Designing a minibinder against a CD-NTase-associated protein 15 domain

The target is a CD-NTase-associated protein 15 domain-containing protein from Natrialbaceae, possibly just one domain of it.

Target sequence: MHSYSTDNDRWKIYLYLGAIAFAASLGSGWIVQRLLGKYEIAMGSLSFAFTSLVVYRLFATRIWNWEIIRKAGLVAVPDFNGKWKGHLYTSYEDAEPSRTAEIEHEGLTPMEATVTISQTWDEILVYLEGPDSPSESEGATILVEGQWPTLTYNYDNPGRPHHDEINSHYGTTMLDYNPEEDSFSGIYYTGPDRGNTGRLELKRVEK

The starting design is a 72-residue minibinder: SKEEIKFMLALSKLFYKRAKKELEMFQDIYNNTPDLTPEQKRLIKAGIDADKELLEMYEEVRKSLEEELKKQ

In silico complex, binder last:
């Protein structure tokens, strides 16, 4: 998994988690002193660093998705976790059309696509299983301002081949997320050597 | 708001100072405590590394907040 950029401020969360870790590190020392009444107060204290790591990890992996936290407005970044199925609409002329495509895009051939997204509060991985070799994201941006959130990611497979267009598995995908339909719709384009462009239409099928 | 940013800036400095003080304590234990086992040394080194990460994080938070304050 890799980090992603967002227009949602993270420094507020860092400070809230720091405050929790700070209080926990002091509170543990106070409790130990009350129970033991002793000289080894520092030995009974939780480390600020250790407490911070635990609180951050719990927040980033679990708490960030709690409805209470989201209703309080503390986390605006959408949860895209799960398996997404739909169609990649390609300009590639030799593509075999999907039989299940209901959406049409003139001049493009629909191909079946499956995307698996793994996400924490601060990390993401977008894994595409298409007709070719699967691809993985190496960078992403999630924007939350505006009417609908967007997910933009790039993928690059530097492979072993040099000097050929076969290694044109790199590209960029830009998706709008529709919260009412729980769906993605957007565009993709590949590097200049391949020159493929098209659309991607996805719907979440499981979390 | 300027007052909210100033408060958050003060918090970031407090947490930075706490992490730095703890880092210095762990470094002192690591360097100057006799008879540490290899496992104890690894644990203290992990604490050193974690505090260094916290220092970097709160330094970035401080810089971001100082920029926000200047824009006001």
């Amino acid at each position: 998994m890799h980090s992603y950029s967002t227009d949602n401020d993270r420094w507020k969360i860092y400070l809230y988690l720091g405050a929790i870790a700070f209080a926990a590190s002091l509170g543990s020392g106070w409790i130990v002193q009350r129970l033991l009444g002793k000289y080894e107060i520092a030995m009974g204290s939780l480390s600020f660093a250790f407490t911070s790591l635990v609180v951050y990890r719990l927040f980033a992996t679990r708490i960030w998705n709690w409805e209470i936290i989201r209703k309080a407005g503390l986390v605006a970044v959408p949860d895209f976790n799960g398996k997404w199925k739909g169609h990649l609409y390609t300009s590639y002329e030799d593509a075999e059309p999907s039989r299940t495509a209901e959406i049409e895009h003139e001049g493009l051939t629909p191909m079946e696509a499956t995307v698996t997204i793994s996400q924490t509060w601060d990390e993401i991985l977008v894994y595409l299983e298409g007709p070719d070799s699967p691809s993985e994201s190496e960078g992403a941006t999630i924007l939350v301002e505006g009417q609908w959130p967007t997910l933009t990611y790039n993928y690059d497979n530097p492979g072993r081949p040099h000097h050929d267009e076969i290694n044109s598995h790199y590209g960029t995908t830009m998706l709008d997320y529709n919260p009412e339909e729980d769906s993605f719709s957007g565009i993709y384009y590949t590097g200049p050597d391949r020159g493929n462009t098209g659309r991607l239409e996805l719907k979440r099928v499981e979390k | 708001s300027k007052e909210e940013i100033k408060f958050m800036l003060a918090l970031s400095k407090l947490f930075y100072k706490r992490a730095k003080k703890e880092l210095e304590m762990f470094q002192d234990i690591y360097n100057n405590t006799p008879d540490l086992t290899p496992e104890q040394k690894r644990l203290i080194k992990a604490g050193i590394d974690a505090d260094k990460e916290l220092l970097e994080m709160y330094e970035e938070v401080r810089k971001s907040l100082e920029e926000e304050l200047k824009k006001q």

The site is mostly helical and hydrophobic. One stretch of the target includes W11, Y14, L15 and F22, and another runs from L46 to L53, with S47 in a loop. Two binder helices face this surface. All structures and binding effects here are model predictions, and experiments might disagree. Each trial mutates the best design so far, the incumbent, and is compared with it.

Trial 1. Owing to L11F and L14F in the first helix, the complex is predicted to weaken. Binder position 11 still only grazes target L15, and position 14 still rests on target F22, so the rings find no new partners. Binder E22 also loses its hydrogen bond to target S47. Neither mutation is kept.

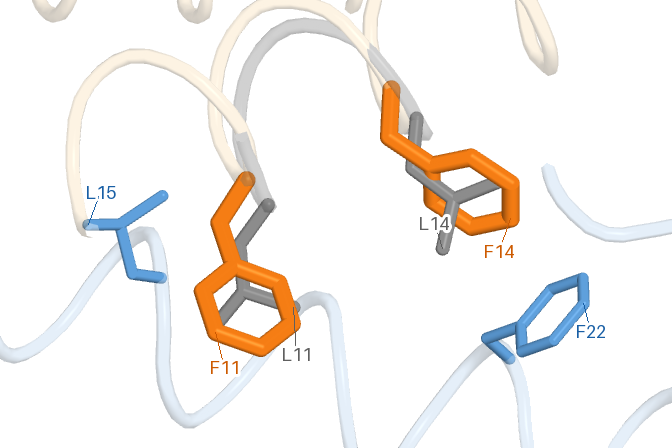
L11F and L14F near target L15 and F22, with old side chains in gray, new ones in orange and target residues in blue. Here and below, any dashes link polar atoms that lie close in one sampled model; some don't hold up in repeat predictions, and the text doesn't count them.

Trial 2. E22R greatly weakens predicted binding and is dropped. The binder's glutamate, in the first helix, hydrogen bonds to target S47 and the backbone of F48 and A49. With arginine, the model cannot place the binder reliably. A carboxylate can accept hydrogen bonds from backbone amides, a job the longer, positively charged arginine probably cannot take over.

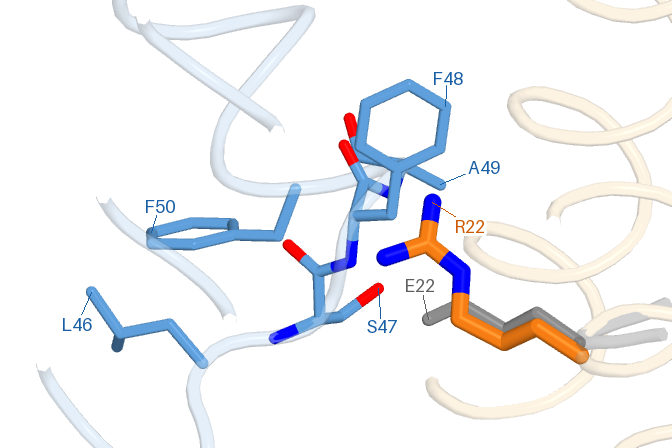
E22R laid onto the earlier design's pose, beside target S47, F48 and A49.

Trial 3. For F15H with Y58F, the affinity forecast is sharply down. Binder F15 lies against target L15, G18, A19, F22 and F48, while Y58 reaches F48 from the second helix. The variant has no dependable pose and is discarded. A polar histidine plausibly suits that greasy patch poorly, though this trial cannot separate the two mutations.

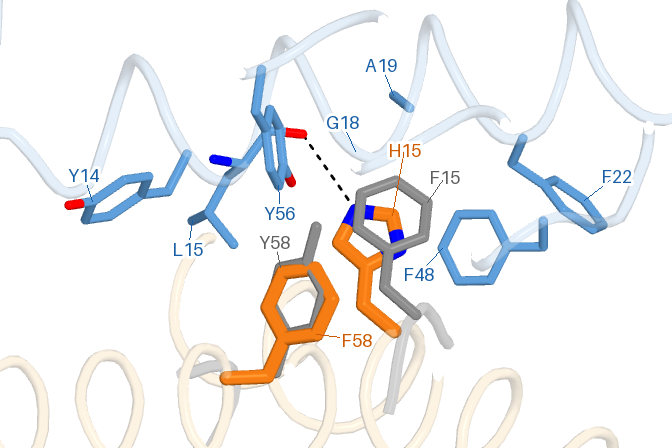
F15H and Y58F among target residues including L15, G18, A19, F22 and F48.

Trial 4. According to the structural model, S64H increases binding. The serine, late in the second helix, has no lasting contact with the target. Histidine packs against target W11 and hydrogen bonds to it, which likely explains the gain. Binder Y58 also shifts its packing from target F48 to Y14. This variant becomes the incumbent.

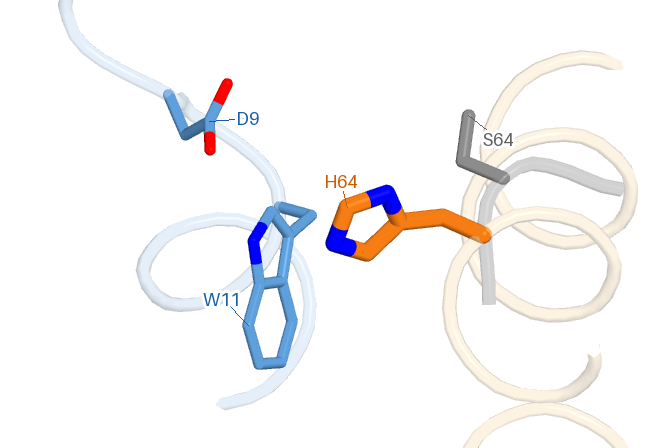
S64H beside target D9 and W11.

Trial 5. With Y58F and E59D, the modelled complex holds about as well as before. Binder Y58 gives up packing on target Y14 and hydrogen bonds to the backbone of Y14 and G18, while the phenylalanine settles against G18 and F48. Binder position 59 stays out of contact. The hydroxyl looks dispensable, which makes F15H the likelier cause of the drop in trial 3. The incumbent stays.

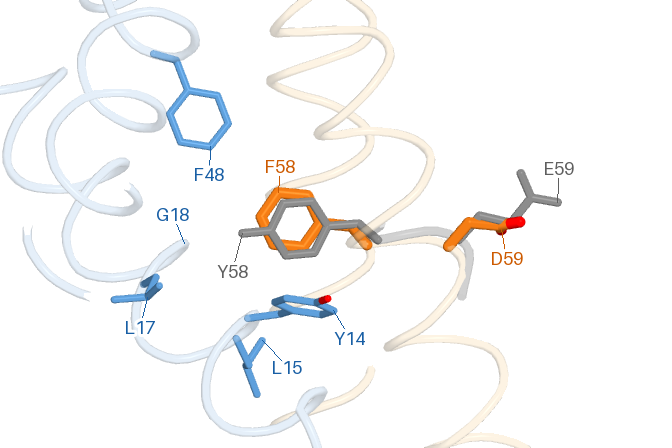
Y58F and E59D, with target Y14, G18 and F48.

Trial 6. A19V and L54I severely weaken predicted binding. Binder A19 and L54 meet target F48 from different helices, and L54 also touches S52. Both replacements branch close to the backbone and might crowd this junction, but without a trustworthy pose that remains a guess. The pair is dropped.

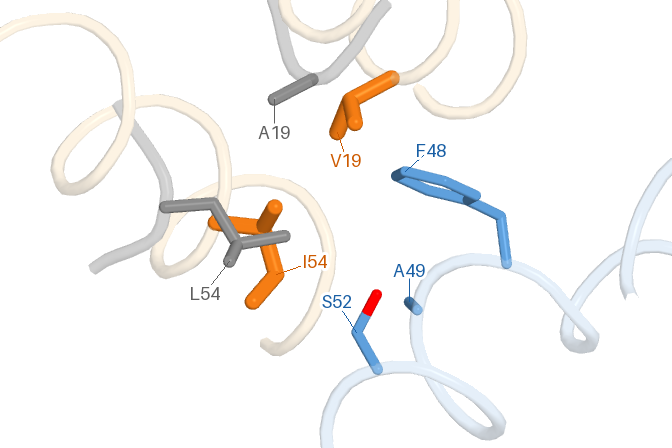
A19V and L54I near target F48, A49 and S52.

Trial 7. L14Y with A19W sends computed affinity steeply down. In the incumbent, binder L14 covers target F22 and binder A19 sits against F48. The variant yields no convincing pose and is set aside. Tryptophan may be too big for the alanine's space, although the tyrosine could contribute too.

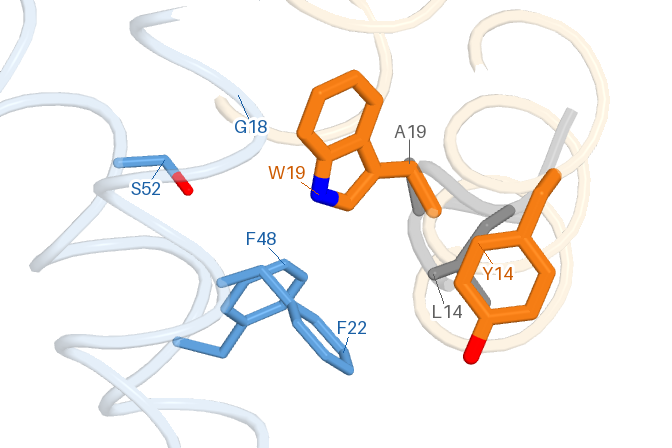
L14Y and A19W near target F22 and F48.

Trial 8. According to the model, A50Y and Y58G decrease binding greatly. The new tyrosine extends the binder's reach from target L53 to A49 and S52, but glycine abandons the contacts with target Y14 and G18. Binder F15 also loses target F48, and binder M57 loses Y14. Removing a ring and putting flexible glycine in a helix probably outweighs any gain. Neither is kept.

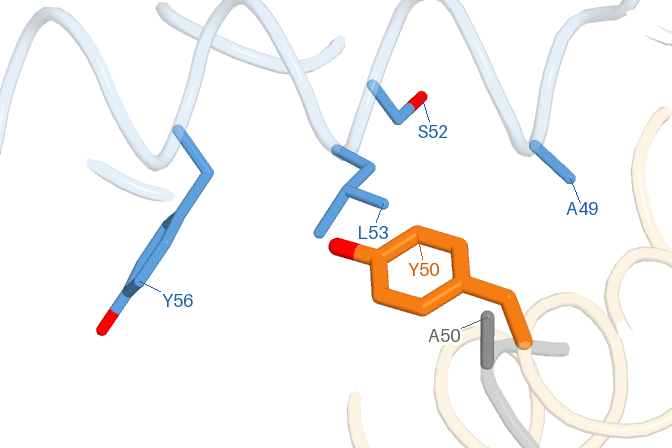
A50Y beside target A49, S52, L53 and Y56.

Trial 9. Owing to E22N and Y58H, the predicted complex weakens drastically, with no reliable placement of the binder. Asparagine is neutral and shorter than glutamate, so it may miss the backbone of target F48 and A49. Histidine also changes the ring that lies on target Y14. Either could matter, and both are dropped.

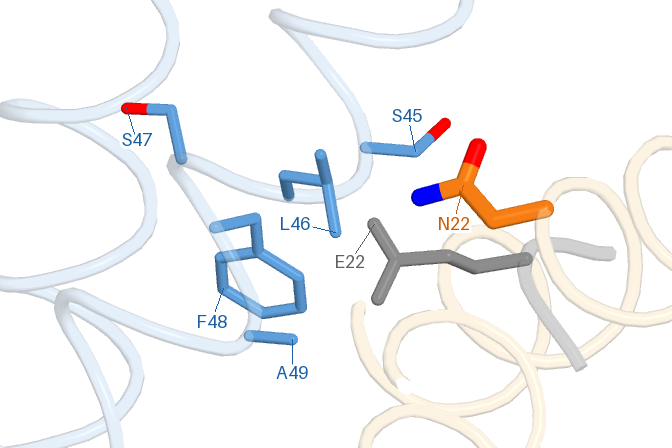
E22N beside target S47, F48 and A49.

Trial 10. L14W and V61F weaken modelled binding. The larger residues keep the same target partners: F22 for binder position 14, and W11, Y14 and L15 for position 61. Binder E4 gains a salt bridge to target K12, but binder Y58 loses its packing and backbone hydrogen bond at target Y14. The added bulk may displace useful contacts. The incumbent stays.

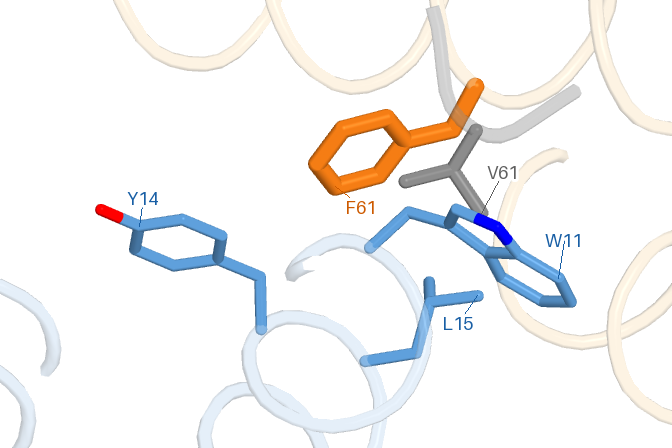
V61F against target W11, Y14 and L15.

Trial 11. For M8Y with M57L, the affinity forecast is up. In the first helix, tyrosine keeps the methionine's contacts with target W11 and L15 and adds K12. In the second, leucine still lies on target Y14, and neighbouring binder Y58 picks up L15. Broader coverage may explain the improvement, but the credit belongs to the pair, which enters the incumbent.

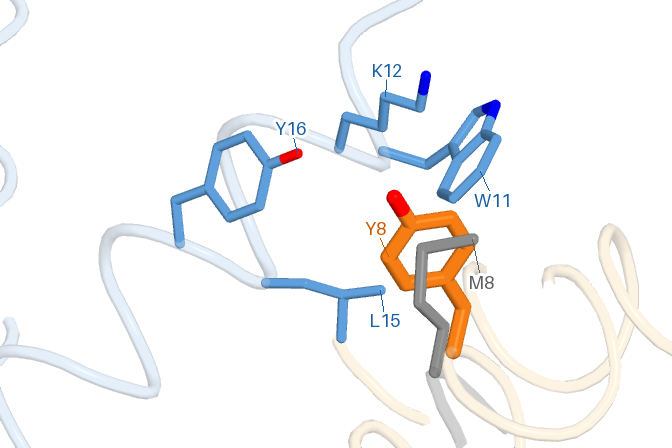
M8Y beside target W11, K12, L15 and Y16.

Trial 12. In the structural model, F26L and V61Q decrease binding sharply. Binder position 26 trades target S47 for A42. Glutamine at 61 keeps target W11 but loses Y14 and L15, suggesting that a polar side chain fits this hydrophobic spot badly. Binder Y58 also lets go of target Y14, and binder H64 loses its hydrogen bond to W11. Both mutations are dropped.

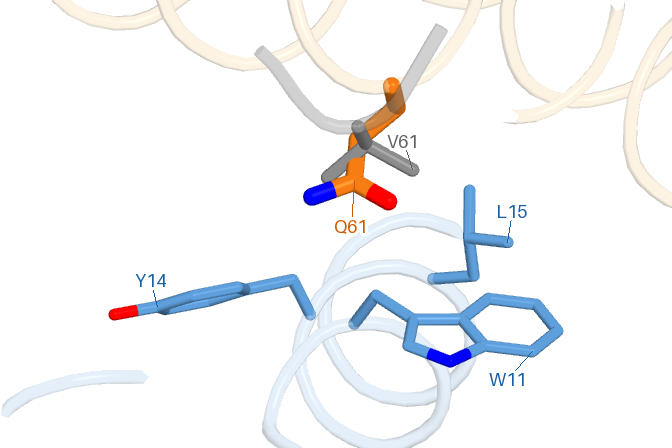
V61Q near target W11, Y14 and L15.

Trial 13. Owing to A50L and L65F, both in the second helix, the complex is expected to strengthen. Leucine adds target A49 and F50 to the alanine's contact with L53, and phenylalanine adds target L15 to W11. Binder Y8 leaves W11, while binder Y58 moves its packing from target Y14 and L15 to F48. Fuller hydrophobic coverage at both ends of the site plausibly helps. The pair is carried forward.

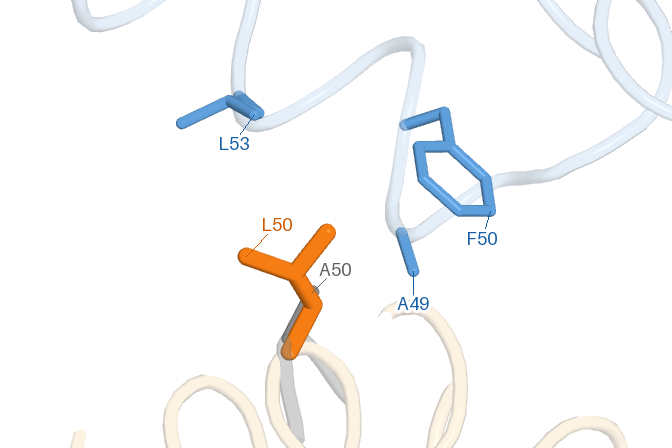
A50L against target A49, F50 and L53.

Trial 14. E22L and L57I greatly weaken predicted binding. Leucine at binder position 22 still touches target F48 but cannot form the hydrogen bonds to S47 and the backbone of F48 and A49. Isoleucine at 57 keeps target Y14, so the missing glutamate is the likelier cause. Binder A19 also loses target F48, and binder L43 and A46 lose F50. The incumbent stays.

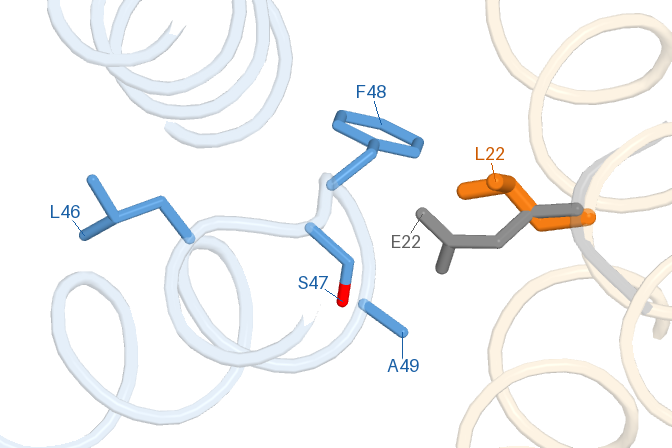
E22L beside target S47, F48 and A49.

Trial 15. With R18H and A19G, computed affinity is roughly flat. Histidine preserves the arginine's packing on target F22 and F48 but not its hydrogen bond to the L46 backbone, and glycine only brushes F48. The binder loses some packing around target F50 and gains some at Y14, L15 and A49, perhaps evening things out. The pair is not kept.

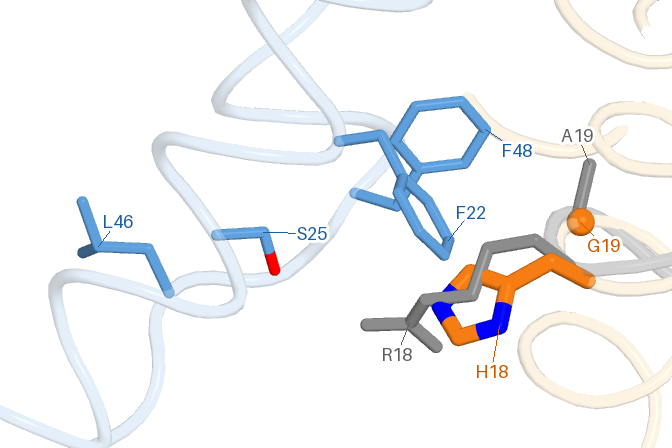
R18H and A19G near target F22, L46 and F48.

Trial 16. According to the model, K6R leaves binding essentially unaffected. This position, early in the binder's first helix, makes no sustained target contact with either residue, and the positive charge is conserved. The incumbent stays.

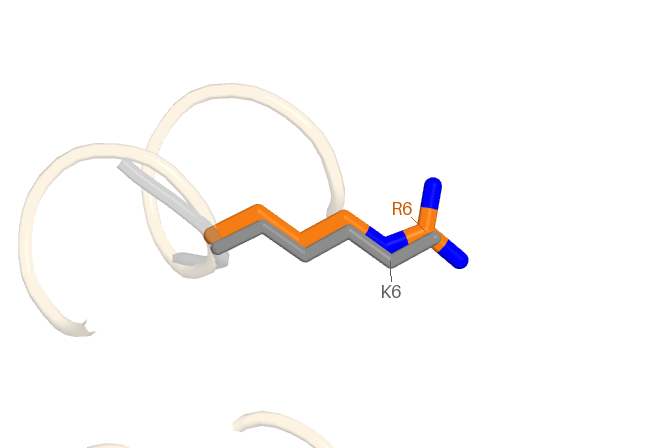
K6R, with no target residue close enough to be drawn.

The best design is the one from trial 13, carrying M8Y, A50L, M57L, S64H and L65F. It is predicted to bind far better than the start, with a confidently modelled interface.

Final sequence: SKEEIKFYLALSKLFYKRAKKELEMFQDIYNNTPDLTPEQKRLIKAGIDLDKELLELYEEVRKHFEEELKKQ

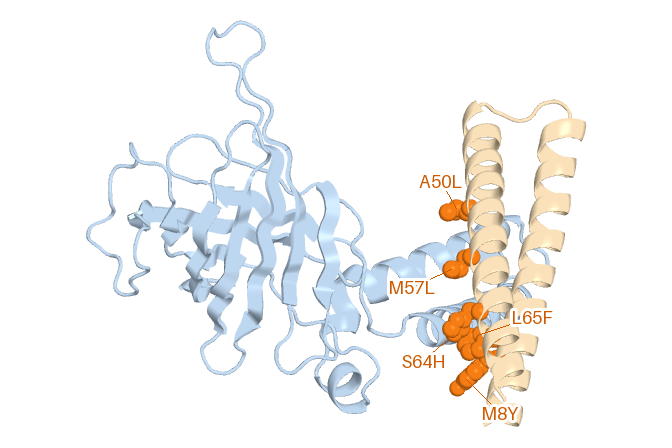
The final complex, with the target in pale blue, the binder in pale orange and side chains that differ from the start as orange spheres.

What does this target want? The predictions favor a hydrophobic face anchored by binder E22, whose carboxylate meets target S47 and the adjoining backbone. Every variant replacing it fares far worse. Around target F48, they favor the binder's aromatic F15, a small residue at 19, leucine at 54 and tyrosine or phenylalanine at 58. Binder L14 and R18 cover target F22, though histidine appears tolerable at 18.

Around target W11, Y14 and L15, the favored binder has Y8, L57, a compact hydrophobic V61, a hydrogen-bonding H64 and F65. At the other end, binder L50 covers target A49, F50 and L53. Of the adopted mutations, only S64H is tested alone.

The predictions argue against losing E22 and, more tentatively because those mutations come in pairs, against aromatic rings at binder position 14, extra bulk at 19 or 61, polar residues at 15 or 61, and glycine at 58.